Side-chain changes in a minibinder against a YbaB/EbfC family protein

The target was a nucleoid-associated protein of the YbaB/EbfC family from Mycobacteroides abscessus.

Target sequence: MSFQGSADGFDIEGMLADLKEFQESVARSTQGMALETADAWSRDEMTHVWVNAQGIVVQVEFDEDLFRSARPSEIAQSIVDASQAAASAVRERVQRFQSDLWKQVADLGGSAIGPLTDIEELRSVQPDVPLSPPGSRERERLAEELTQTSTTDAANEDWDITITDQRG

Its site was mostly helical and largely hydrophobic, and the starting binder met it with 82 residues arranged in two helices.

Starting binder: QLSSSAMINLIIILILALMIAIFKVEKEIEKAKDELEEDGDEEIEKFIKRLEKILKKLRKELKKDIKKYLKAVKKAMEEAEQ

Co-folded model of the target and the binder:
């Protein structure tokens, strides 16, 4: 009568069941998310683009007036604009899905999980693919970050800037 | 399939869930060992051995998911170099 196997009984089996249900829920939800598409209009509302879950364009529609009134460079910008917006939309949807899963894991761990959910080291090797075109300011900035990380001369970038460049 | 970075995040989430489960089982083993020292009950000893089997299975799952994580990171780094 002195030993009540609470961990042997309901608690441990319940915890394992919750873990397995979470694992299965992640698998089902990931499969569902992988089949999602997102769409967006260009800011001029002339181009409508659909992308898959990876951000790859799978459908494009144009307003009929686009080819009557726009120059080729404007048509090209409209396509890129809508494509970037659609890719951004699916990325945001996936990020919200992941944020919900992080919340569920945090709830499973309670107070014991707090320090673990802030571990940046597990996320430091997760490259996001930039959506910007070649030669963009975004891509130049990212390339500079890689060079400075390898040379360990990070102080130069902090306060930069072009002005104080050569004093000594 | 989702992007490489999204897949990496999902694997990390699953790893964390396993780490939480492992932590809880380890705490229950610790508690049961203290009770065994006080009472010396054979049922407590059997319970500890059952928890140790569960812990071994959970650690095997964790090792498998860590391998998936490392493979996903390697793939993502190869794509970034393209």
């Amino acid at each position: 009568m002195s030993f009540q196997g609470s961990a042997d009984g309901f608690d441990i089996e319940g915890m394992l069941a919750d873990l397995k249900e979470f694992q299965e829920s992640v698998a089902r939800s990931t499969q569902g998310m992988a089949l999602e598409t997102a769409d967006a209009w260009s800011r001029d509302e002339m181009t409508h683009v659909w992308v898959n879950a990876q951000g790859i364009v799978v459908q494009v529609e144009f307003d009929e007036d686009l080819f009557r009134s726009a120059r080729p460079s404007e048509i090209a910008q409209s396509i890129v604009d809508a494509s970037q917006a659609a890719a951004s939309a699916v990325r945001e949807r996936v990020q919200r899905f992941q944020s919900d899963l992080w919340k569920q894991v945090a709830d499973l761990g309670g107070s014991a999980i707090g320090p673990l959910t802030d571990i940046e080291e597990l996320r430091s090797v997760q490259p996001d693919v930039p959506l910007s075109p070649p030669g963009s300011r975004e891509r130049e900035r990212l390339a500079e970050e890689l060079t400075q990380t390898s040379t360990t001369d990070a102080a130069n970038e902090d306060w930069d800037i072009t002005i104080t460049d050569q004093r000594g | 399939q989702l992007s490489s970075s999204a897949m990496i995040n999902l694997i990390i989430i699953l790893i964390l869930a396993l780490m939480i489960a492992i932590f809880k089982v380890e705490k229950e083993i610790e508690k049961a060992k203290d009770e065994l020292e006080e009472d010396g009950d054979e049922e407590i000893e059997k319970f500890i051995k059952r928890l140790e089997k569960i812990l071994k299975k959970l650690r095997k799952e964790l090792k498998k998911d860590i391998k998936k994580y490392l493979k996903a990171v390697k793939k993502a780094m190869e794509e970034a170099e393209q």

Binder helix 1 ran along target F22, T30, F97, L101, W102 and I113, while helix 2 lay against target F3, I12, L16 and Q23. Every statement about binding here rests on computed structures and outcomes, with no experimental measurement behind it. Each mutant was made from the baseline, the best design so far, and its changes were carried forward only if it improved on that design.

1. I13V with L51I was predicted to diminish binding. In helix 1, binder I13 lay against target F22, L101 and W102; valine kept these partners and added V105. In helix 2, either residue at position 51 touched target I12. Binder N9 lost its hydrogen bond to target Q98, a possible cost, but the contacts at the changed positions did not explain the decline.

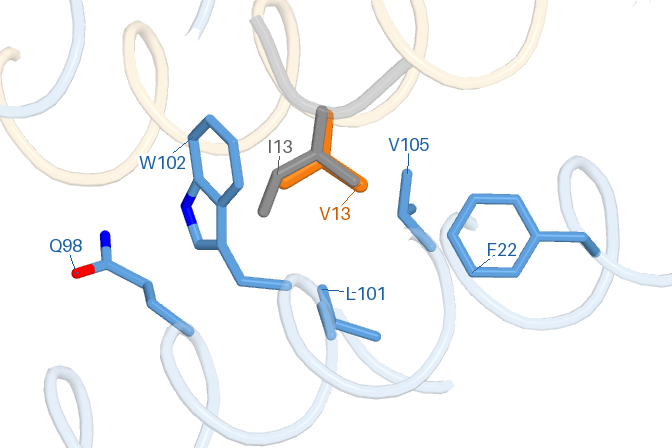
Binder I13V near target F22, L101, W102 and V105, with the old side chain gray, the new one orange and target residues blue. Dashes in these pictures mark polar contacts in a single prediction; the discussion ignores those that don't recur across predictions.

2. The predicted effect of S3A with E28L was negative. Position 3, in the binder's opening loop, only grazed target Q54 before and after. In helix 1, E28 had rested on target I12, whereas leucine met target F10. Replacing a charge beside hydrophobic residues can look attractive, but here it merely exchanged partners.

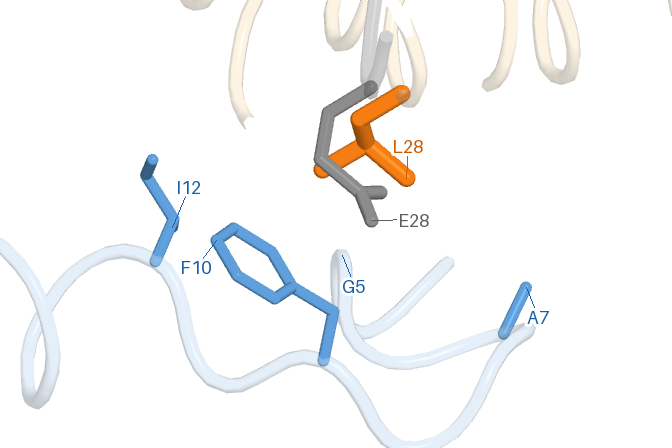
Binder E28L beside target F10 and I12.

3. E61I with Y69F, both in helix 2, was predicted to be harmful. Binder E61 had formed a hydrogen bond with target Q23, which an isoleucine side chain cannot do, and I61 found no lasting contact. Position 69 stayed off the interface, so the lost bond was the likelier cause.

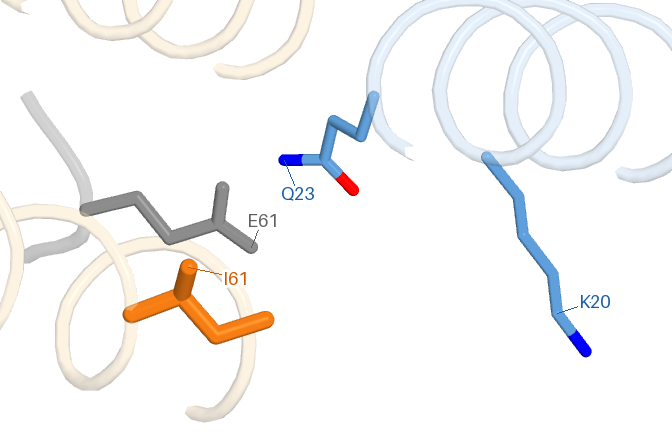
Binder E61I with target K20 and Q23.

4. A6V with F47W was predicted to boost binding, and this mutant became the baseline. In helix 1, position 6 traded a backbone hydrogen bond to target Q98 for packing against V94 and Q98. In helix 2, F47 had touched target F3, while the broader tryptophan ring covered target G5, F10 and I12. Added nonpolar burial probably outweighed losses elsewhere, including binder N9's bond to target Q98, though neither change was tested alone.

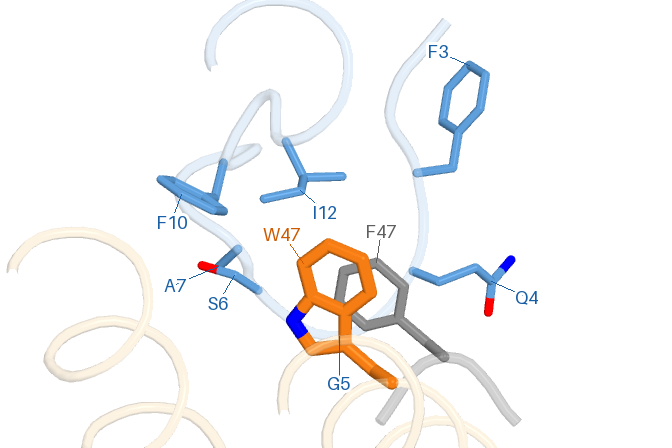
Binder F47W among target F3, G5, F10 and I12.

5. L10N with V73E was predicted to be harmless, but brought no gain and was not kept. Binder L10, in helix 1, had nestled against target T30 and F97; asparagine instead formed a hydrogen bond to T30, which may have offset the lost packing. Position 73, in helix 2, had no stable target partner in either form.

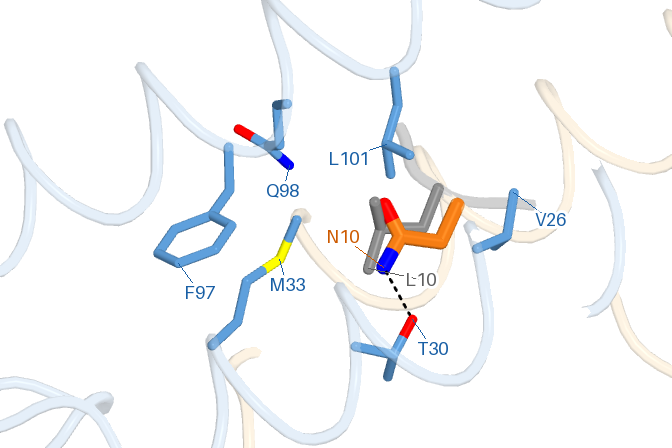
Binder L10N near target T30 and F97.

6. For S3V with L51I, the predicted effect was negative. Binder V3 pressed more closely on target Q54, but the binder shifted: its Q1 lost a backbone hydrogen bond to that residue, and its L2 left target M33 and A34. Binder L51 touched target F10 and I12 in this baseline, whereas isoleucine reached only I12. Both mutants containing L51I had declined, suggesting that branching near the backbone fitted poorly there.

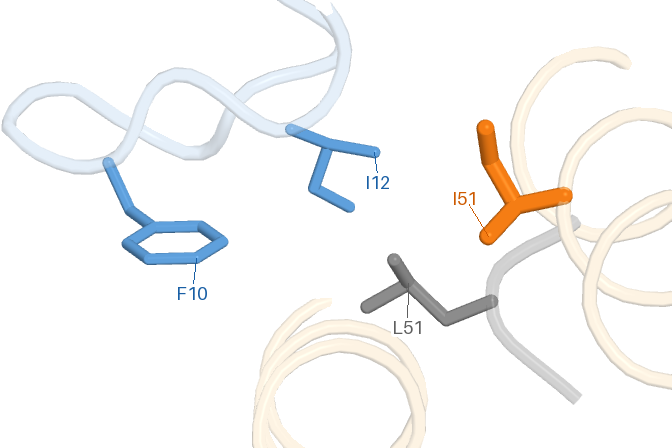
Binder L51I next to target F10 and I12.

7. S3A with K24R was predicted to diminish binding. Position 3 again only brushed target Q54. Binder K24, in helix 1, lay across target F10, M15 and A112 and donated a hydrogen bond to the backbone of L108. Arginine added a bond to the target's G109 backbone but left A112, and binder V6 lost target Q98. The extra bond did not secure a gain, although S3A, shared with mutant 2, could have been responsible.

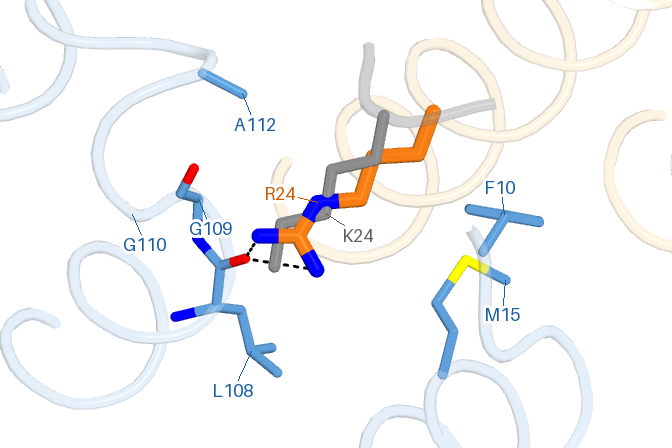
Binder K24R with target F10, M15, L108, G109 and A112.

8. N9V with L70F had a neutral predicted effect. In the baseline, N9 of helix 1 touched target W102 and Q126 and formed a hydrogen bond to W102. Valine gave up the bond, kept both neighbors and reached target Q98, which binder V6 released. Packing apparently made up for the polar interaction. Position 70, in helix 2, remained outside the interface.

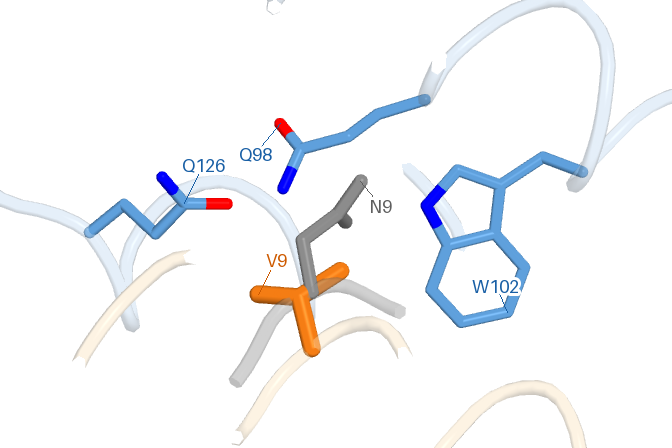
Binder N9V among target Q98, W102 and Q126.

9. I12W with M19W, both in helix 1, was predicted to be harmless, and the baseline stood. Tryptophan at position 12 preserved isoleucine's contact with target W102 and extended to L122, while neither residue at position 19 engaged the target consistently. Extra bulk seemed to earn little at these positions.

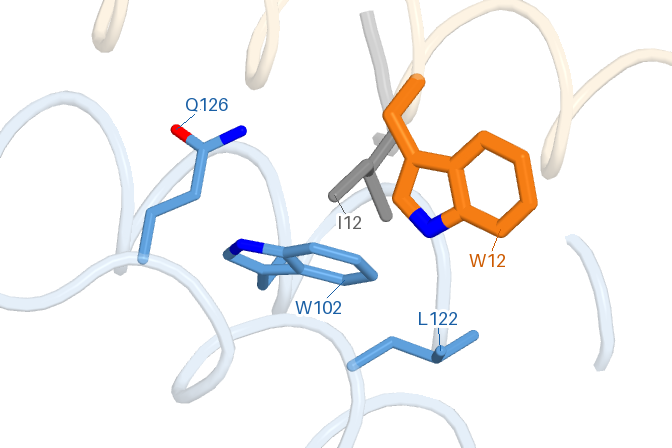
Binder I12W beside target W102 and L122.

10. L2F with I20V was predicted to be harmful. In the binder's opening loop, L2 had rested on target M33 and A34, but phenylalanine lay against A53 instead. In helix 1, shortening I20 to valine preserved contact with target G109 and lost I113. Either loss of hydrophobic packing could have accounted for the result.

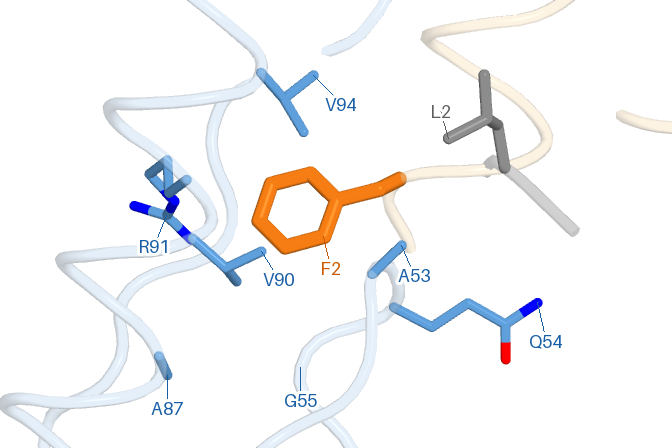
Binder L2F near target A53 and Q54, with the old binder laid onto the new pose.

11. The predicted effect of V6I with F23H, both in helix 1, was negative. Isoleucine at position 6 still met target V94 but no longer Q98. Binder F23 had leaned on target A112, which the smaller, more polar histidine scarcely reached. Both positions thus lost packing, and their contributions could not be separated.

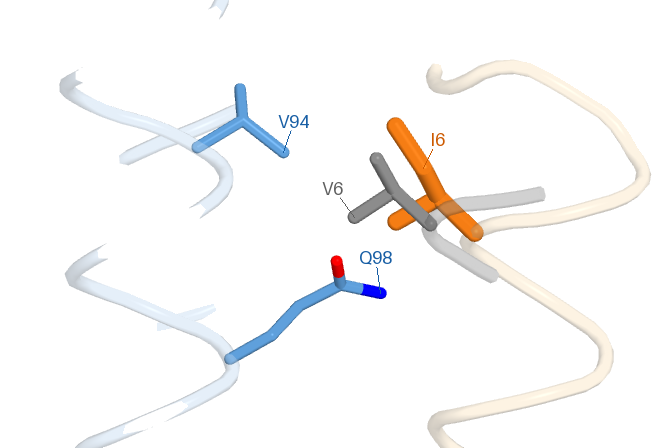
Binder V6I with target V94 and Q98.

12. A17E with F23H was predicted to diminish binding sharply. Binder A17, in helix 1, faced target F22; glutamate touched both L19 and F22, and binder I13 lost target V105. Histidine at position 23 held on to target A112 this time. Since mutant 11 also carried F23H and suffered less, the likely main cost was forcing a larger, charged group among hydrophobic side chains.

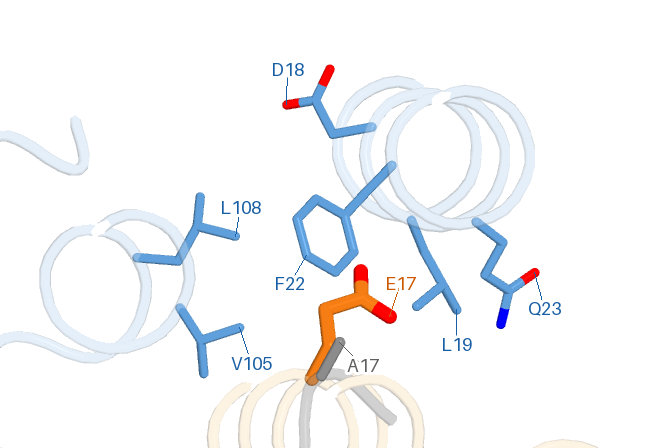
Binder A17E among target L19, F22, V105 and L108.

13. S5L with I13D, both in helix 1, was predicted to be harmful. Position 5 only skimmed the target near Q126 in either form. Aspartate at position 13 retained target F22 and V105 and formed a salt bridge with R123, but lost L101 and W102. The ion pair probably could not repay the lost packing and the cost of drawing a carboxylate out of water.

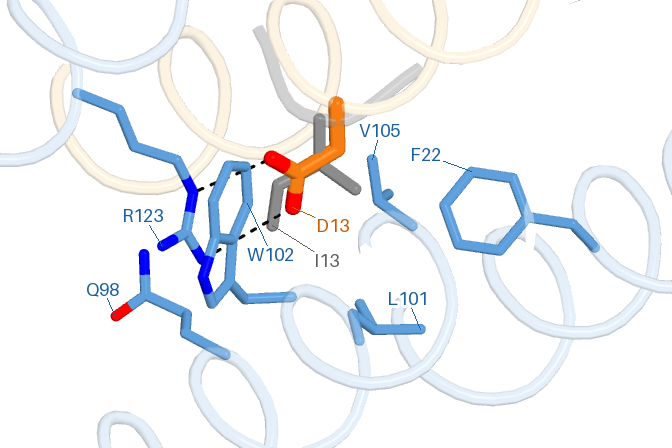
Binder I13D with target F22, L101, W102, V105 and R123.

14. I12A with E81A left predicted binding about the same. Even alanine at binder position 12 touched target W102, and binder M19 picked up target L116. Position 81, at the end of helix 2, had no lasting contact either way. Together with mutant 9, this suggested that side-chain size mattered little at position 12.

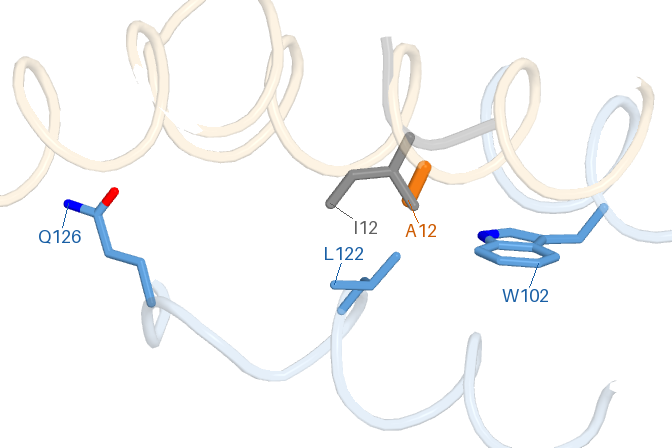
Binder I12A near target W102, L122 and Q126.

15. L10V with A17G, both in helix 1, was predicted to be helpful, and both changes were kept. Valine preserved leucine's contacts with target T30 and F97. Glycine only brushed target L19, F22 and L108, where alanine had sat against F22. Binder A21 gained target L19, although some packing on target M15 and V105 disappeared. Removing a methyl group may have let the helices settle together differently, but the contacts did not clearly explain the gain or assign it to either change.

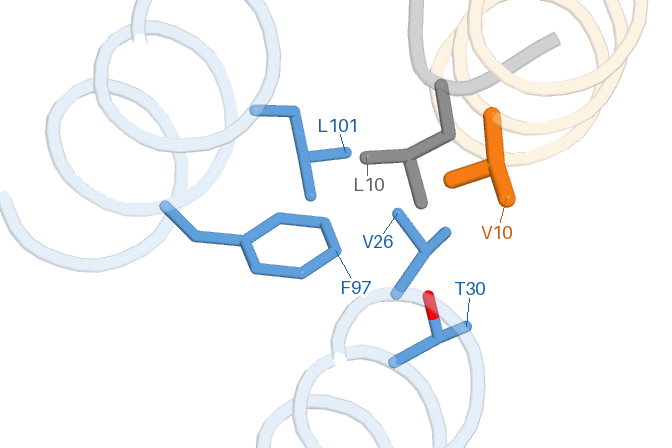
Binder L10V beside target V26, T30, F97 and L101.

Mutant 15 was the best design overall. It carried A6V, L10V, A17G and F47W, and was predicted to bind far better than the starting binder, with a confidently modelled interface.

Final binder: QLSSSVMINVIIILILGLMIAIFKVEKEIEKAKDELEEDGDEEIEKWIKRLEKILKKLRKELKKDIKKYLKAVKKAMEEAEQ

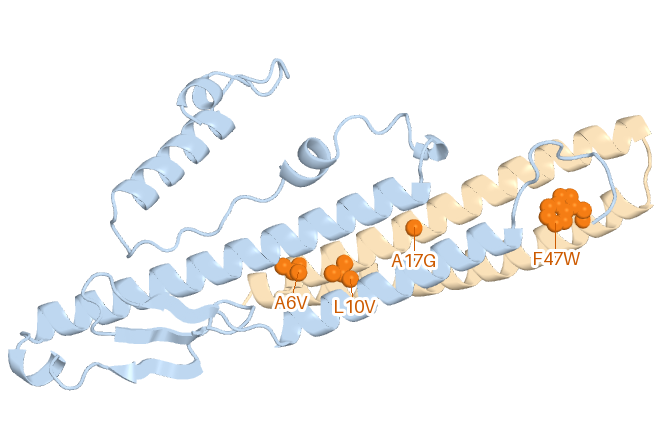
The final complex, with the target pale blue, the binder pale orange and side chains that differ from the start shown as orange spheres.

The predictions favored a hydrophobic face on binder helix 1: valine at position 6 against target V94, valine at 10 against T30 and F97, isoleucine at 13 among F22, L101, W102 and V105, and isoleucine at 20 against I113. Position 17, opposite target L19 and F22, seemed best kept very small. Binder L2 covered target M33 and A34, while binder W47 covered target F3, F10 and I12, with leucine preferred at position 51. The favored polar links ran from binder K24 to the backbone of target L108 and from binder E61 to target Q23; the final model also held a salt bridge from binder R50 to target E13.

Binder positions 9, 10 and 12 appeared tolerant of substitution. The predictions argued against a negative charge at 13 and especially at 17, and against removing the hydrogen bond at 61. They also disfavored mutants carrying seemingly mild changes such as I20V, K24R and L51I. Because the changes came in pairs, each of these single-position preferences remained an inference.